The target is ribosomal protein S18-alanine N-acetyltransferase from Clostridium. The site is a stretch of its beta strands and the loops around them, with a mixture of aromatic, aliphatic and charged side chains.

The target sequence: MKRRLNKMTDLTVEKLSPLNILGVKDICDLSFATPWSLISIEKELINKNAVYIVIRLGNKVVAFGGCWLILDEAHITNIAVHPNFRGNSFGDIVVENLINSCKELKISSMTLEVRASNLAAINLYKKHNFTLEGVRKNFYEHPNEDAHIMWNYNI

The starting binder, an 86-residue helical miniprotein: MSEETERRLEKARRLVRPLFVKIKQDRLARGEEIRYDEEALEEILNRGATDEEIDEFARENGVSPEEVREYLREQLRKIFDFLREQ

Every structure and every effect on binding described here comes from computation, not experiment. Each design is made from the best one so far, called the reference, and compared with it. Edited residues always belong to the binder, and the residues they touch belong to the target.

Let's talk about design 1: Leu15→Met, Pro18→Lys and Ala49→Arg. In helix 1, Leu15 hydrogen-bonds through its backbone to Arg136, and Pro18 grazes His75, Thr111, Glu113 and Ile149. Ala49, in a loop, has no lasting partner. The edits are predicted to hurt binding. No reliable pose emerges; lysine may be too long for position 18, but it is not tested alone.

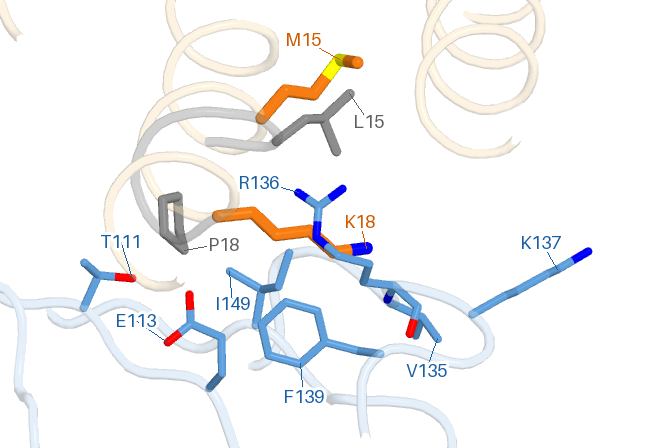
Pro18→Lys and Leu15→Met laid onto the earlier pose near target Glu113, Arg136 and Ile149, with old side chains gray, new ones orange and target residues blue. Dashes in these pictures mark polar contacts in a single prediction; only those that persist from model to model count as bonds in the text.

Design 2 makes Lys11→Glu, Gln25→Leu and Glu52→Asp. Only Gln25, in helix 1, has steady contacts, packing against and hydrogen-bonding to Trp36 and Thr77. Following these edits, the target is expected to be bound worse than by the reference. The binder finds no dependable placement. Leucine cannot make side-chain hydrogen bonds, though any of the edits could be responsible.

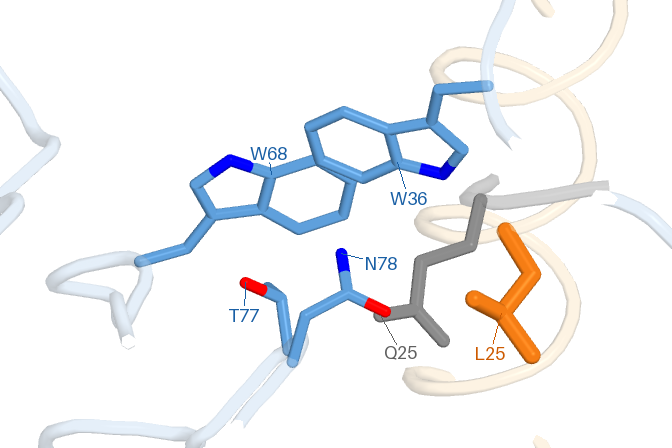
Gln25→Leu laid onto the earlier pose, with target Trp36, Trp68 and Thr77.

Design 3 combines Leu15→Glu, Val21→Lys and Gln25→Asn, all in helix 1. Leu15 and Gln25 have the partners just described, and Val21 rests on Trp68 and His75. Should these edits be adopted, the target would be held more weakly in the model. The pose is again uncertain, perhaps because a charge at position 21 suits those rings poorly.

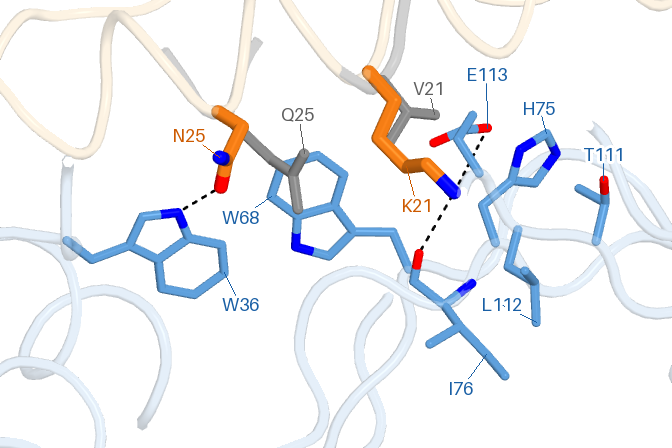
Val21→Lys and Gln25→Asn near target Trp36, Trp68 and His75.

Design 4 is Glu53→Pro, at a helix 3 residue that only brushes Arg136. In predicted binding against the reference, the advantage goes to the reference. No convincing complex forms. Proline removes both a negative charge near the arginine and a backbone hydrogen-bond donor, and either loss could matter.

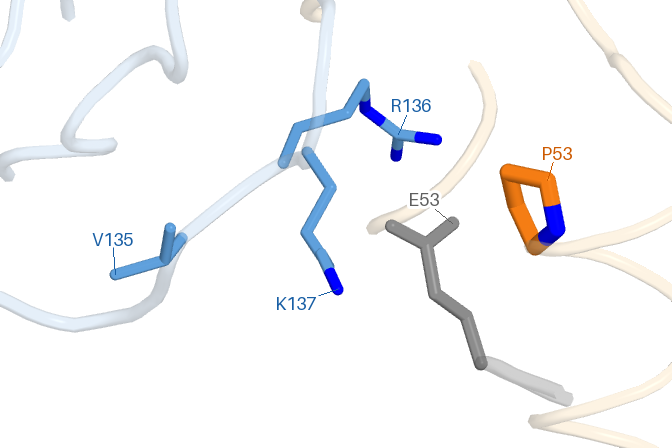
Glu53→Pro beside target Arg136.

Design 5 brings Leu28→Ser, Ala29→Lys and Arg47→His. In helix 1, Leu28 leans on Trp68 and makes a backbone hydrogen bond to Ser40, while Ala29 touches Trp36. Arg47, in helix 2, has no regular partner. The computed summary is a setback. The binder's position is unresolved, plausibly in part because serine offers tryptophan little nonpolar surface.

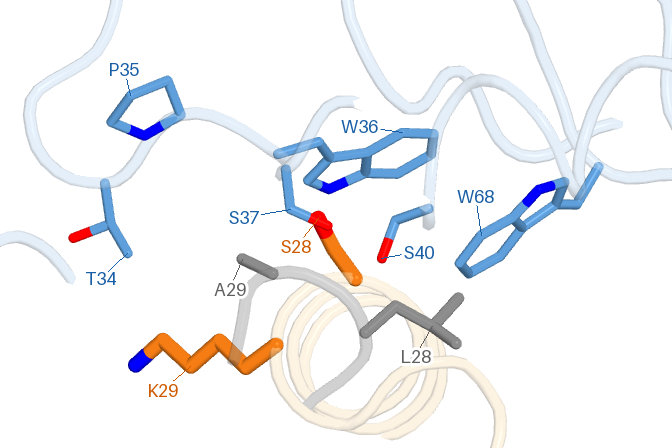
Leu28→Ser and Ala29→Lys laid onto the earlier pose, with target Trp36, Ser40 and Trp68.

Now consider design 6: Arg17→Ala, Ile79→Tyr and Phe82→Val. Arg17, in helix 1, forms a salt bridge with Glu73 and lies against His75. In helix 4, Ile79 touches Ile70, and Phe82 covers Asn49, Leu69 and Ile70. The edits are predicted to help binding, and this becomes the reference. Ala17 meets Trp151, Val82 keeps Ile70, and Tyr79 packs on Ile70 and Leu71 while hydrogen-bonding to Glu73. Tyrosine may suit this spot because its ring covers nonpolar residues while its hydroxyl can serve the glutamate, though the credit belongs to the group.

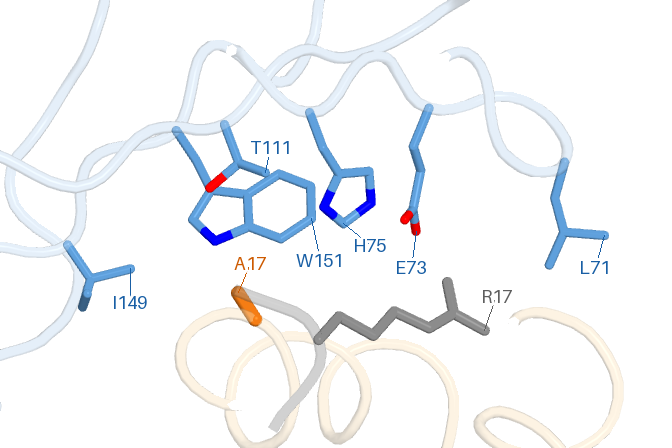
Arg17→Ala with target Glu73, His75 and Trp151.

Design 7 makes Val21→Ala, Ala29→Glu and Glu33→Asp. In the new reference, Val21 touches Glu113 and Phe139, Ala29 touches Thr34, and Glu33, in a loop, is free. After these edits, the target should be bound about as well, by prediction, so the reference stays. Ala21 and Glu29 keep the same partners, and Asp33 pairs with Lys43. That salt bridge may be too exposed to add much.

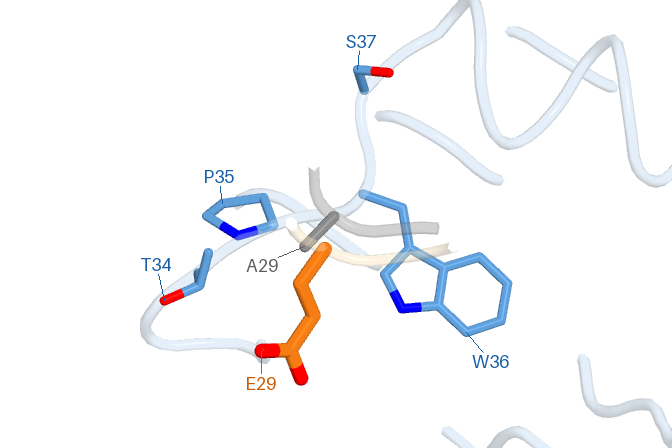
Ala29→Glu near target Thr34 and Trp36.

Design 8 carries Arg14→Met, Gly48→Glu and Leu83→Asn. Arg14, in helix 1, lies against Trp151 and Tyr153 and hydrogen-bonds to the tyrosine. Gly48, in helix 2, skims Arg136, and Leu83, in helix 4, packs on Trp68. Were these adopted, the modelled hold on the target would be far weaker. No trustworthy pose remains, possibly because two separate aromatic patches are disturbed at once.

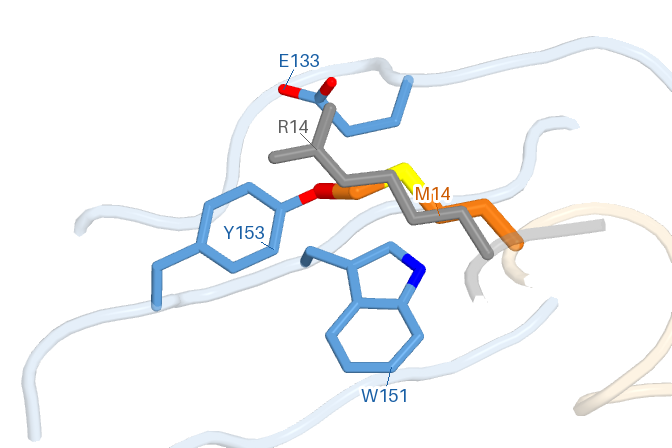
Arg14→Met with target Glu133, Trp151 and Tyr153.

Design 9 is Val21→Met alone, at the residue touching Glu113 and Phe139. Against the reference, predicted binding is roughly a tie, and the edit is not kept. Met21 retains Glu113 but leaves Phe139. Together with the alanine variant, this suggests that position 21 tolerates nonpolar side chains of different sizes.

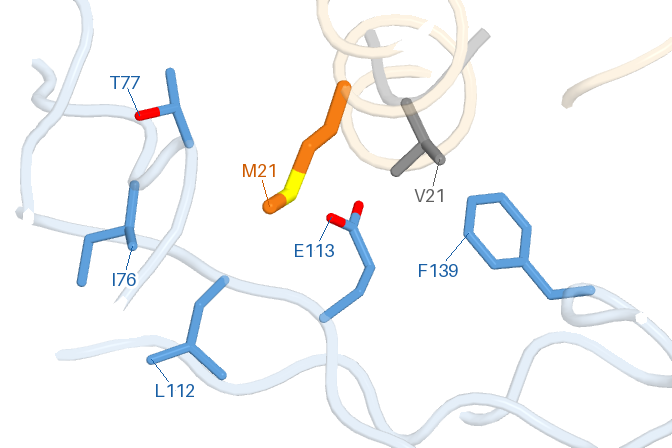
Val21→Met with target Glu113 and Phe139.

Design 10 joins Arg14→Ile, Lys24→Asn and Tyr79→Leu. Arg14 holds Trp151 and Tyr153, and Tyr79 holds Ile70, Leu71 and Glu73. Lys24, in helix 1, packs on Trp68, hydrogen-bonds to the Ile76 backbone and forms a salt bridge with Glu113. In sum, the prediction is a setback. The binder shifts, with Ile14 on Glu133 and Trp151, Asn24 on Trp68 and Leu79 on Ile70. All three positions lose their polar bonds, a likely shared cause.

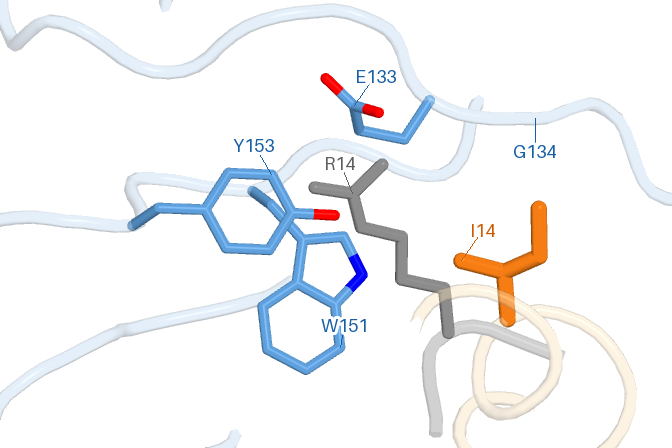
Arg14→Ile near target Glu133, Trp151 and Tyr153.

Let's turn to design 11, Pro18→Asp, where the proline now rests on Arg136 and Ile149. The edit is predicted to hurt binding. The pose moves, and Asp18 hydrogen-bonds to Thr111 but sits close to Glu113. Repulsion between the acids and the loss of a compact nonpolar side chain probably outweigh the new bond.

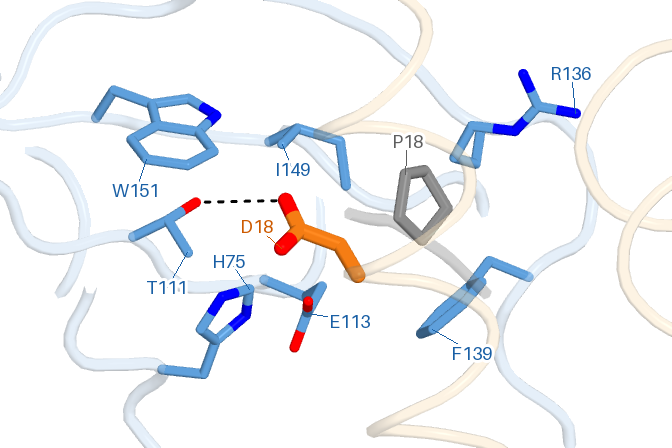
Pro18→Asp among target Thr111, Glu113, Arg136 and Ile149.

Design 12 makes Arg14→Tyr, Ala29→Lys and Lys78→Glu. Arg14 engages Trp151 and Tyr153, Ala29 touches Thr34, and Lys78, in helix 4, touches Leu71. Following these edits, the target is expected to be bound worse. Lys29 adds Trp36 and Glu78 keeps Leu71, but Tyr14 touches only Gly134. Leaving the aromatic pair is the likeliest cost, although it is not isolated.

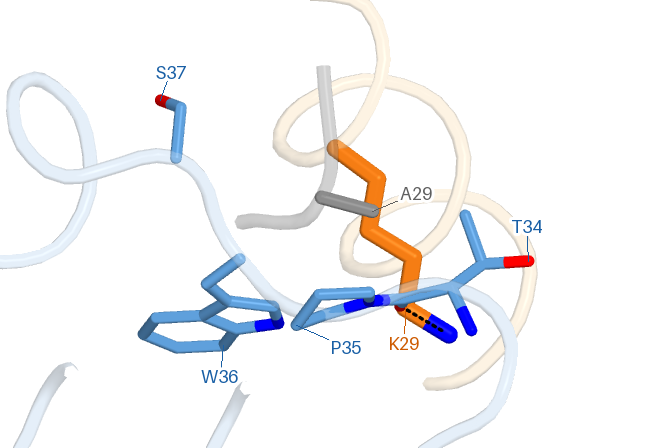
Ala29→Lys near target Thr34 and Trp36.

Design 13 is Lys24→Gln, at the lysine that reaches Trp68, Ile76 and Glu113. Should it be adopted, the computed hold would be weaker. Gln24 keeps only Trp68. The result suggests that, in this pose, a neutral amide cannot replace the lysine's salt bridge and hydrogen bond.

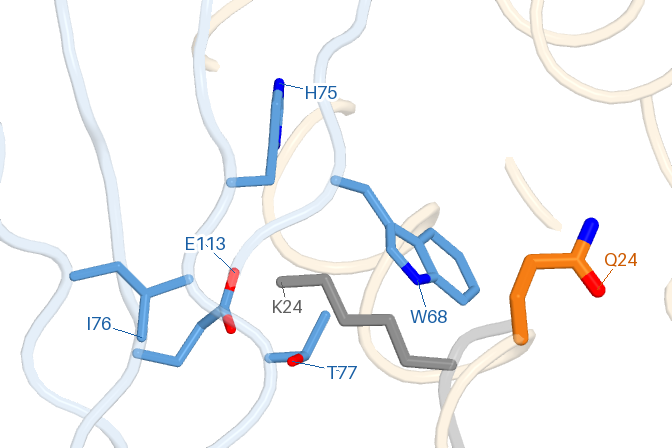
Lys24→Gln with target Trp68, Ile76 and Glu113.

Design 14 combines Gln25→Ala, Leu28→Val and Gly48→Ala. Gln25 by now has no stable partner, and Gly48 just grazes Arg136. Leu28 packs against Trp36, Ser40, Glu44, Trp68 and Thr77, with backbone hydrogen bonds to Ser37 and Ser40. In predicted binding, the variant has a large advantage, and it becomes the reference. The binder resettles: Ala25 and Val28 pack on Trp68, Val28 keeps its bond to Ser40, and the Ala48 backbone bonds to Arg136. Further along helix 1, the binder's Pro18 gains Thr111 and Trp151. Smaller nonpolar side chains may let this helix seat better, but the edits cannot be separated.

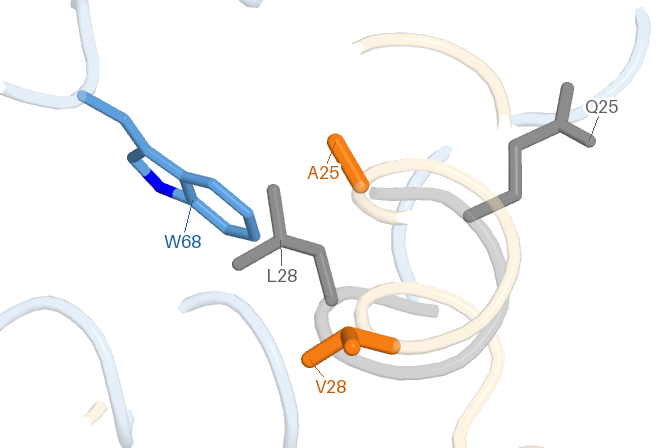
Leu28→Val and Gln25→Ala beside target Trp68, with the old binder laid onto the new pose.

Design 15 brings Lys11→Arg, Val21→Ile and Phe57→Tyr. Val21 now lies on Ile70 and His75, while Lys11 in helix 1 and Phe57 in helix 3 have no consistent partners. The predicted summary is a neutral change, so the reference stands. Ile21 keeps the same neighbors, Tyr57 stays free, and Arg11 gains a salt bridge and a hydrogen bond with Glu133. The contacts do not explain why these bring no clear gain.

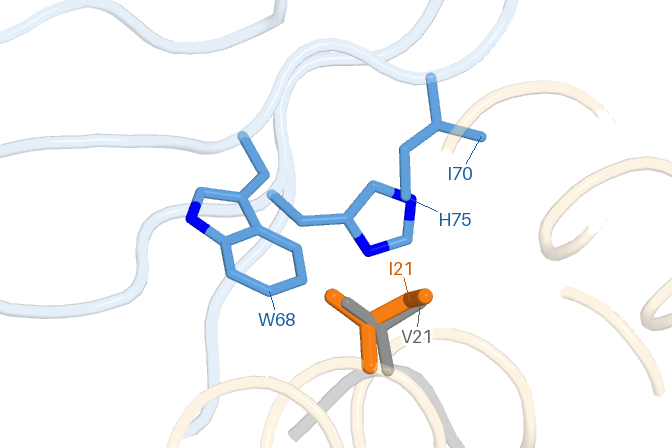
Val21→Ile with target Trp68, Ile70 and His75.

Let's talk about design 16, Lys24→Val. Since the binder resettled, this lysine has had no steady contact. The edit is predicted to help binding and is kept. Val24 packs on Trp68, and the binder's Val28 gains Trp36. With the salt bridge already gone, a nonpolar side chain probably serves better here, whereas the earlier amides displaced a lysine that was still engaged.

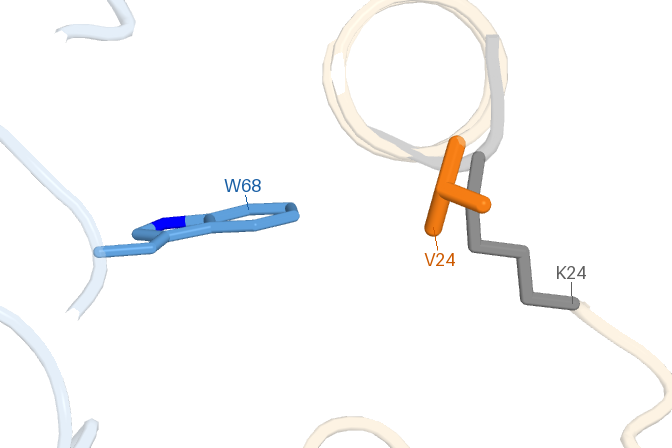
Lys24→Val beside target Trp68.

Design 16 is the best overall, with a confidently modelled interface and far better predicted binding than the start. It carries Arg17→Ala, Lys24→Val, Gln25→Ala, Leu28→Val, Gly48→Ala, Ile79→Tyr and Phe82→Val.

Its sequence: MSEETERRLEKARRLVAPLFVKIVADRVARGEEIRYDEEALEEILNRAATDEEIDEFARENGVSPEEVREYLREQLRKYFDVLREQ

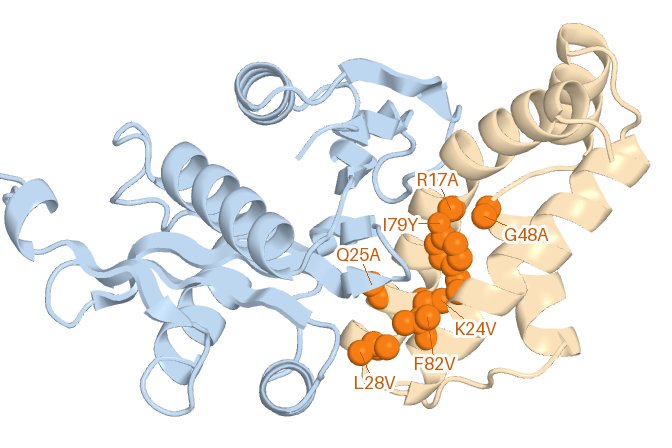
The whole final complex, with the target pale blue, the binder pale orange and side chains that differ from the start as orange spheres.

For this target, the predictions favor a helix that presents small nonpolar side chains to Trp68, here from binder positions 21, 24, 25 and 28, with position 21 flexible about size. Further along, they favor a compact Pro18 against target Thr111, Ile149 and Trp151, and Arg14 bonded to target Glu133 and Tyr153. Every design replacing that arginine fares worse, though always alongside other edits. From helix 4, Tyr79, Val82 and Leu83 cover target Ile70, with the tyrosine also bonding to target Glu73. Target Arg136 is met by the backbones of binder residues 47 and 48 and by the acid of Glu53.

The predictions argue against an acid at position 18, proline at 53, and removing a charged partner for target Glu113 while the pose still uses it. Added salt bridges at the edges bring no clear predicted gain, and the preferred side chain at a position is worth rechecking whenever the binder shifts.